User: The target is a DUF465 domain-containing protein from Pseudomonas: MPVPHDLYQDLKRSKEEVQQKRTKDPLLDSLLNKYSQADAEVVKAEEAKSSDDTVTKLKAKRLEVKDKIVKQLGSSS

The starting antibody Fv is: VH: EVQLVQSGAEVKKPGESLKISCKGSGYSFSLYYIGWVRQMPGKGLEWMGIIFPYDSDTRYSPSFQGQVTISADKSITTAYLQWSSLKASDTAMYYCARMIFLIGFDYWGQGTLVTVSS VL: DIVMTQTPLSSPVTLGQPASISCRSSQSVLNILGTNVLSWLQQRPGQPPRLLIYDASRRASGVPDRFSGSGAGTDFTLKISRVEAEDVGVYYCMQNFNFQGTFGGGTKVEIK

Predicted starting complex, target first:
């Protein structure tokens, strides 16, 4: 899935930079892992042709986690 | 320096309760996951579960869900593994280890040997 | 559950010769962030495990460069370029995908 390109673009950071920060920022590491899980739930629901309401709620959860990642990267910069 | 120091060896009888500990030092304890790993005599490593002391987010392997309780007290930088009723099959070495999802288990405790026999 | 299958179970090696250990996962451990959530551990006799490799190929601090990891997705390899006496022990792969880790069954490296 090409989601990593979109996420790193949205964060305005390279993959390498984010990976380096994860080794010293365990909250960032945990949030990125949670984002990966939230994305998998969206994909699974879309593949299962779940209702529009279900998919929208899962996308909102994924966005909430992304917003937390953005804040964590800003506070550690 | 990062250290994880576990409580001492235990000899117990079936049906008894037990709580073993893992004290972390040299890092921001609440901000890292702590995991527990079982190694039965002569056997390999088994991933039991992890806890994030910051918010107490706790995850168990299906094999250990309902069999043990993982907890932490961040005020004394200590994680715990506990049984309400030990079985002889719980005889094993138990390790705690610090975890980052990118890295896995980067620092390990010395282990706690638990022996459960009649 | 992601099942991790290691081969061989035992690897007797002449001092100074290479060793190669395989780990296969029942499903991909490459997450959407582009990380292979796969590490290698060493357990010397009578000692706790020690991290060697993470993210499939990155050496942990203090690990000699004779240890290297490779692979992606479902197939991973740990290589020791020249086995030394202190390398005797059991080696485990571990996946850490989706908040539930699992270990491979272990590979014993010993000097013949």
């Amino acid at each position: 899935m090409p989601v990593p390109h979109d996420l790193y673009q949205d964060l305005k950071r390279s993959k390498e930079e984010v990976q380096q920060k994860r080794t010293k920022d365990p909250l960032l590491d945990s949030l990125l892992n949670k984002y990966s899980q939230a994305d998998a739930e969206v994909v699974k629901a879309e593949e299962a042709k779940s209702s529009d309401d279900t998919v929208t709620k899962l996308k909102a959860k994924r966005l909430e986690v992304k917003d937390k990642i953005v804040k964590q990267l800003g506070s550690s910069s | 320096e990062v250290q994880l120091v576990q409580s001492g060896a235990e000899v117990k009888k079936p049906g008894e309760s037990l709580k073993i500990s893992c004290k972390g030092s040299g890092y921001s304890f609440s901000l890292y996951y702590i995991g527990w790993v079982r190694q039965m005599p002569g056997k390999g490593l088994e991933w039991m579960g992890i806890i994030f002391p910051y918010d107490s987010d706790t995850r168990y392997s299906p094999s250990f869900q309902g069999q043990v309780t993982i907890s932490a007290d961040k005020s004394i930088t200590t994680a715990y593994l506990q049984w309400s009723s030990l079985k002889a099959s719980d005889t094993a070495m138990y390790y705690c280890a610090r975890m980052i999802f990118l890295i896995g288990f980067d620092y390990w405790g010395q282990g706690t040997l638990v022996t459960v026999s009649s | 559950d992601i099942v991790m299958t290691q081969t061989p179970l035992s690897s007797p090696v002449t001092l100074g010769q290479p060793a190669s250990i395989s780990c296969r996962s029942s499903q991909s451990v490459l997450n959407i962030l582009g990380t292979n959530v796969l590490s290698w551990l060493q357990q010397r006799p009578g000692q706790p495990p020690r991290l060697l490799i993470y993210d499939a190929s990155r050496r942990a601090s203090g690990v000699p460069d004779r240890f290297s990891g490779s692979g992606a997705g479902t197939d991973f390899t740990l290589k020791i370029s020249r086995v030394e006496a202190e390398d005797v022990g059991v080696y485990y792969c571990m996946q850490n995908f989706n908040f539930q880790g699992t270990f491979g069954g272990g590979t014993k490296v010993e000097i013949k």

Where do they meet?

Expert: On a mostly helical surface. With each chain numbered sequentially, the heavy-chain loops cover target T23, P26, L27 and D29, while the light-chain loops reach target Y8, K15, Q19 and the stretch from L32 to D39. All structures and effects here are computed predictions, judged at the interface, rather than measurements.

User: What does light-chain T35→N/F97→Y do?

Expert: It is predicted to be beneficial and becomes the running best. Light-chain T35 hydrogen-bonds to target Q19, whereas the longer asparagine reaches both Q19 and R22. Light-chain Y97 gains a backbone hydrogen bond to target Q37. Either change could be responsible.

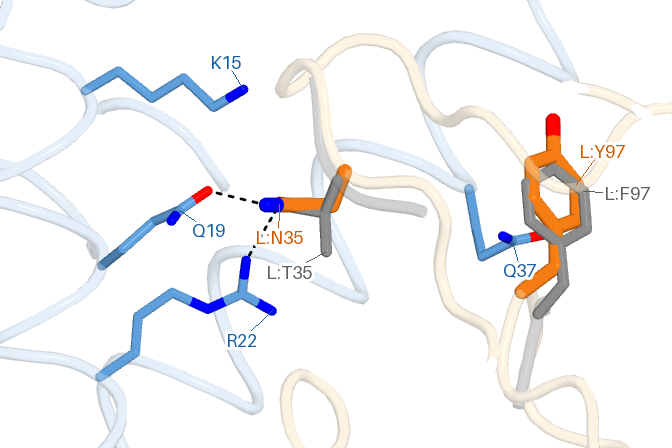
Light-chain T35→N/F97→Y, with old side chains gray, new ones orange, and target K15, Q19, R22 and Q37 blue. Here and below, any dashes link polar atoms that lie close in one sampled model; only those that persist from model to model count as bonds in the text.

User: And heavy-chain Y32→H?

Expert: The predicted effect is negative, so tyrosine stays. Both rings rest against target P26, but the smaller, more polar histidine may cover proline less well. Heavy-chain L102 also loses its contact with target Q19.

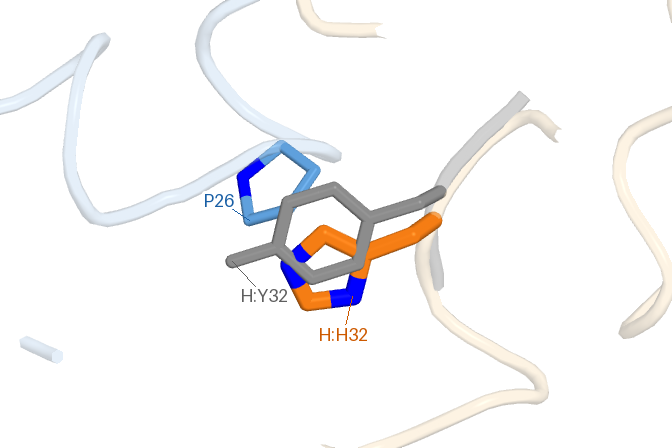
Heavy-chain Y32→H beside target P26.

User: What about light-chain Y97→N?

Expert: It is predicted to be neutral and is not kept. The backbone bond to target Q37 disappears, which suggests that it contributes little.

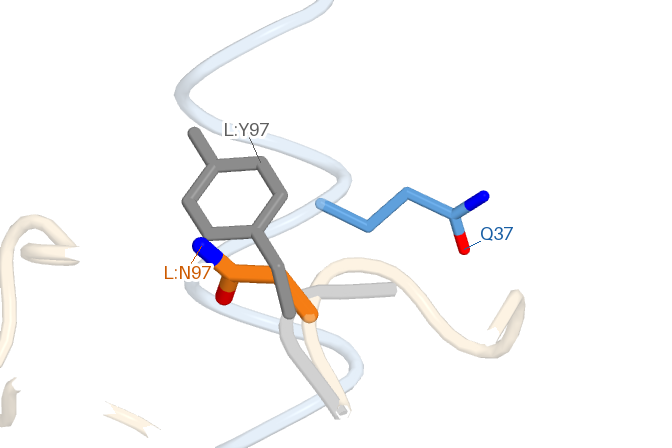
Light-chain Y97→N beside target Q37.

User: How does heavy-chain Y32→L fare?

Expert: This design is far less likely to bind, by the model, and is dropped. Tyrosine lies against target P26, but with leucine the complex cannot be placed reliably. A flat aromatic face may suit proline better than a branched side chain does.

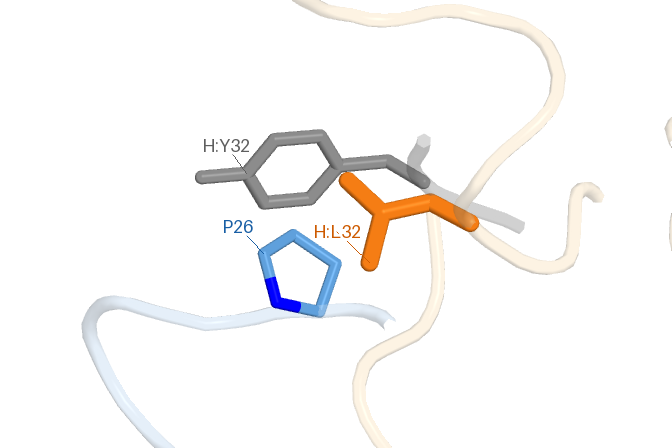
Heavy-chain Y32→L with target P26.

User: What happens with heavy-chain F101→H and light-chain D55→T?

Expert: Together they are predicted to be deleterious, so the running best stands. Histidine keeps phenylalanine's backbone bond to target D29 and its packing against S30 and N33. Light-chain position 55 loses only a glancing contact with target Q19. These contacts do not explain the decline.

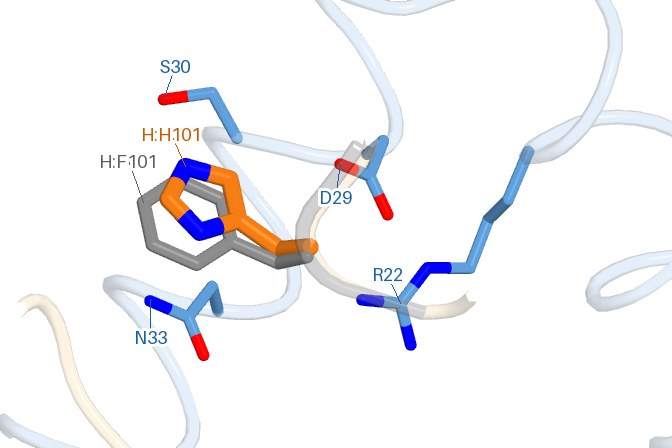
Heavy-chain F101→H among target R22, D29, S30 and N33.

User: And heavy-chain D57→Y/I100→R?

Expert: The predicted effect is negative, and neither is kept. Heavy-chain position 57 goes from grazing target K34 to hydrogen-bonding with Q37. Arginine trades isoleucine's packing against target D29 for a bond to the T23 backbone. Meanwhile, heavy-chain F101 loses target S30, and heavy-chain L102 loses both target Q19 and its backbone bond to D29. The new bonds may not make up for unsettling this loop.

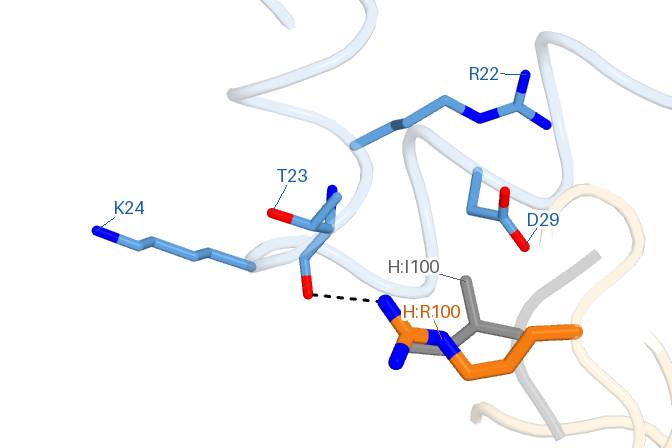
Heavy-chain I100→R near target R22, T23, K24 and D29.

User: What does heavy-chain L31→W do?

Expert: It is neutral in the prediction, so leucine remains. Both residues only brush target P26 and L27, and the added bulk apparently finds nothing more to cover.

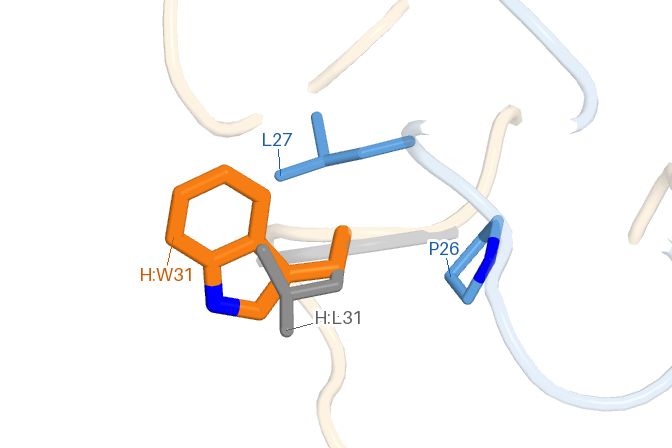
Heavy-chain L31→W beside target P26 and L27.

User: How about light-chain N31→F/R58→K?

Expert: The pair is predicted to be strongly deleterious and is discarded. In the running best, light-chain N31 skims target S36, and light-chain R58 forms a salt bridge with target E16. The new design has no dependable arrangement to inspect. The ring might crowd the site, or lysine might bridge less well, but neither change is isolated.

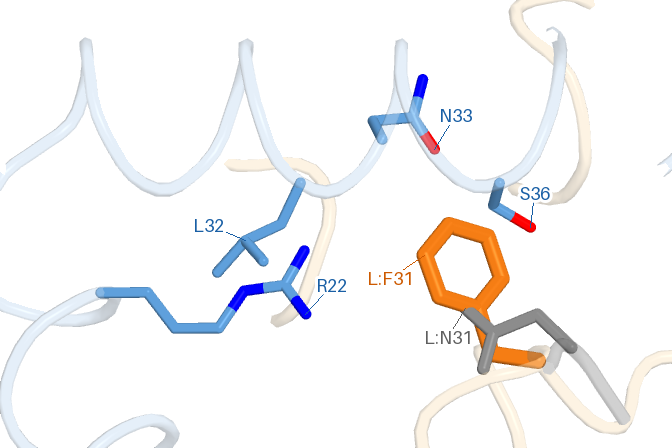
Light-chain N31→F with target R22, L32, N33 and S36.

User: And heavy-chain F101→Y?

Expert: The predicted effect is strongly negative, so phenylalanine stays. Its ring sits against target S30 and N33 while its backbone bonds to D29. With tyrosine, the model finds no trustworthy placement, perhaps because there is no room for the added hydroxyl.

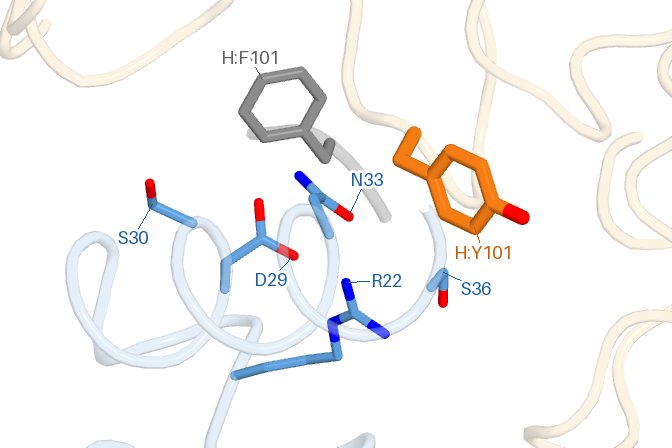
Heavy-chain F101→Y with target R22, D29, S30, N33 and S36.

User: What comes of light-chain N31→D/Y97→F?

Expert: By the model, this design is about as likely to bind, and the running best holds. Aspartate, like asparagine, makes only faint contact. Phenylalanine keeps the backbone bond to target Q37, so that bond needs no tyrosine hydroxyl. Light-chain L33 gains packing against target L7 and Y8, while light-chain N35 loses its bond to target R22, possibly an even trade.

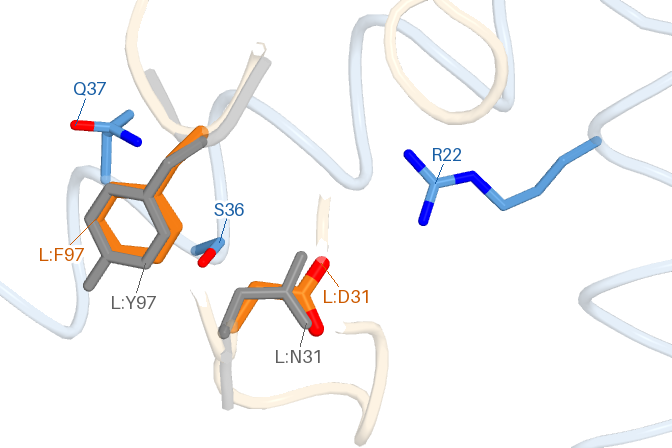
Light-chain N31→D/Y97→F near target R22, S36 and Q37.

User: What about light-chain N35→Y?

Expert: It is predicted to be deleterious, so asparagine is retained. Hydrogen bonds to target Q19 and R22 give way to packing against K15 and Q19. This polar patch seems to prefer a compact hydrogen-bonding partner to a large ring.

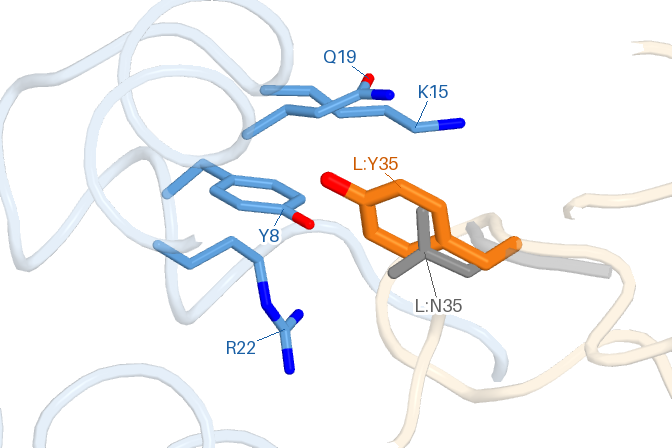
Light-chain N35→Y among target Y8, K15, Q19 and R22.

User: How does heavy-chain I100→L/L102→S fare?

Expert: The predicted effect is neutral, and neither carries forward. Leucine at heavy-chain position 100 extends the packing from target D29 to T23 and P26. Serine adds a hydrogen bond to target D29 but gives up contact with Q19, and light-chain N35 loses its bond to target R22. Gains and losses may cancel.

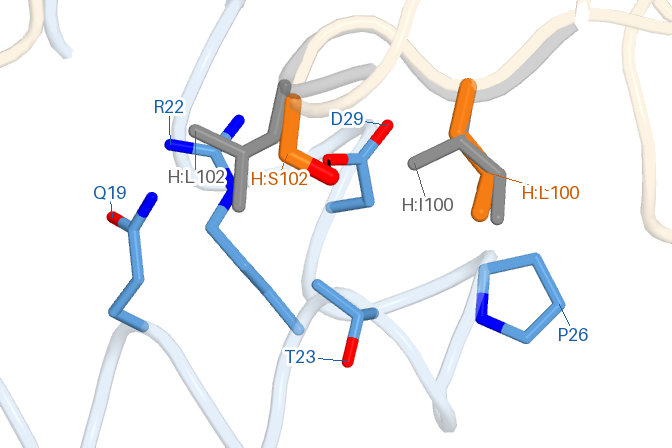
Heavy-chain I100→L/L102→S with target Q19, R22, T23, P26 and D29.

User: And heavy-chain I100→M?

Expert: This design is more likely to bind, by the model, and becomes the running best. Where isoleucine lies against target D29 alone, methionine also covers T23 and P26. Its long, flexible, uncharged side chain probably follows that surface better. The gain comes despite lost contacts between heavy-chain L102 and target Q19, and between light-chain I32 and target P4.

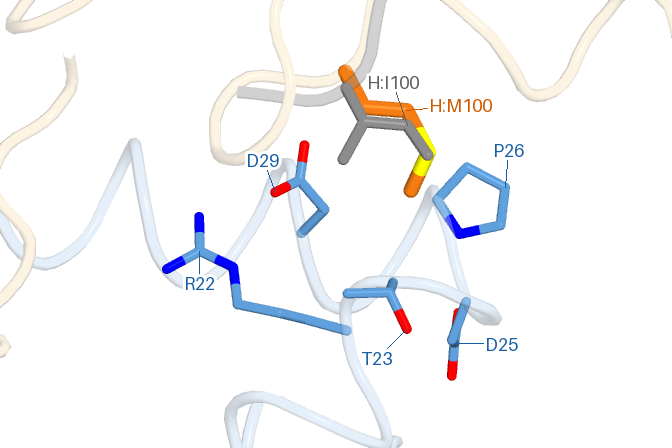
Heavy-chain I100→M among target R22, T23, D25, P26 and D29.

User: What does light-chain N98→H do?

Expert: The predicted effect is positive, and the change joins the running best. Asparagine only grazes target Q37. Histidine nestles against target S36 and Q37, hydrogen-bonds to S36 and the Q37 backbone, and bonds through its own backbone to target N33. A ring that both packs and hydrogen-bonds seems well suited to this polar helix face. That apparently outweighs losing the light-chain R58 salt bridge to target E16 and the light-chain Y97 bond to target Q37.

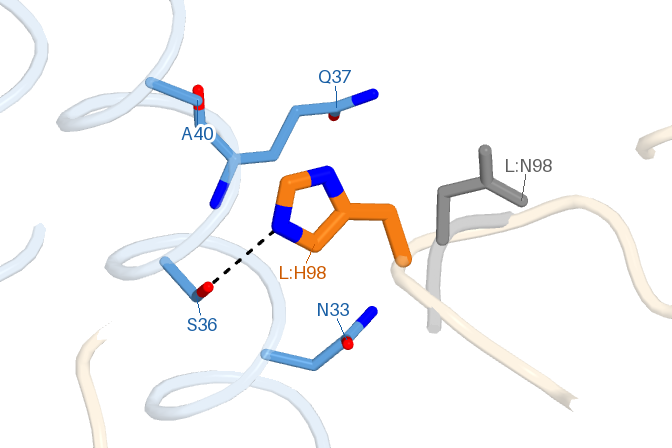
Light-chain N98→H beside target N33, S36, Q37 and A40.

User: How about light-chain N31→D/H98→N?

Expert: It is predicted to be deleterious and is set aside. Light-chain position 31 still just brushes target S36, while histidine's network shrinks to a faint contact with target Q37. Light-chain Y97 regains its bond to target Q37, but light-chain N35 loses target R22. Removing histidine is the likelier cause, given its predicted benefit alone.

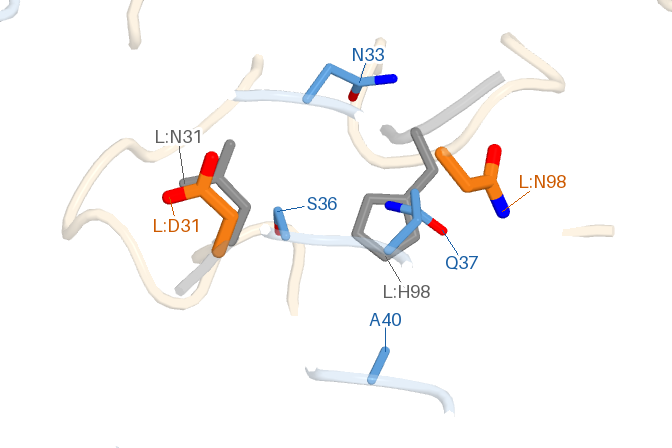
Light-chain N31→D/H98→N with target N33, S36, Q37 and A40.

User: Which design is best overall?

Expert: The one carrying heavy-chain I100→M and light-chain T35→N/F97→Y/N98→H: VH: EVQLVQSGAEVKKPGESLKISCKGSGYSFSLYYIGWVRQMPGKGLEWMGIIFPYDSDTRYSPSFQGQVTISADKSITTAYLQWSSLKASDTAMYYCARMMFLIGFDYWGQGTLVTVSS VL: DIVMTQTPLSSPVTLGQPASISCRSSQSVLNILGNNVLSWLQQRPGQPPRLLIYDASRRASGVPDRFSGSGAGTDFTLKISRVEAEDVGVYYCMQNYHFQGTFGGGTKVEIK

By the model, it is far more likely to bind than the starting design, and its interface is predicted with confidence.

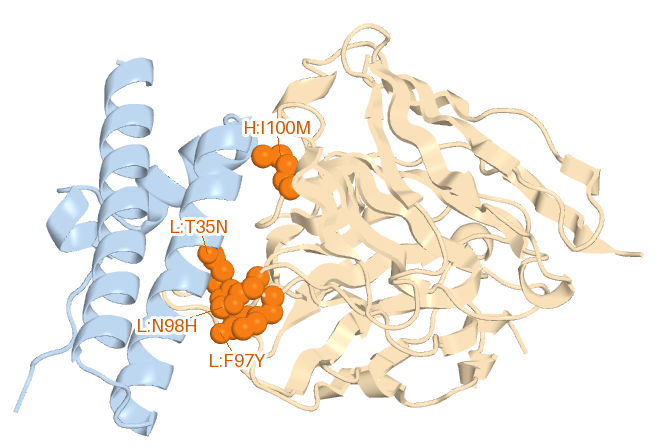
The whole final complex, with the target pale blue, the binder pale orange, and side chains that differ from the start as orange spheres.

User: What does this target want from a binder?

Expert: On the heavy-chain side, the predictions favor tyrosine at 32 against target P26, flexible methionine at 100 across target T23, P26 and D29, and phenylalanine at 101 against target S30 and N33. The backbones of heavy-chain 101 and 102 appear to anchor that loop on target D29.

On the light-chain side, they favor polar partners: asparagine at 35 for target Q19 and R22, and histidine at 98 for target N33, S36 and Q37. Heavy-chain 31 and light-chain 97 appear more tolerant.

They disfavor histidine or leucine at heavy-chain 32, and tyrosine at heavy-chain 101 or light-chain 35. Heavy-chain D57→Y/I100→R, light-chain N31→F/R58→K, and heavy-chain F101→H with light-chain D55→T are disfavored as pairs, with no single change shown to be responsible.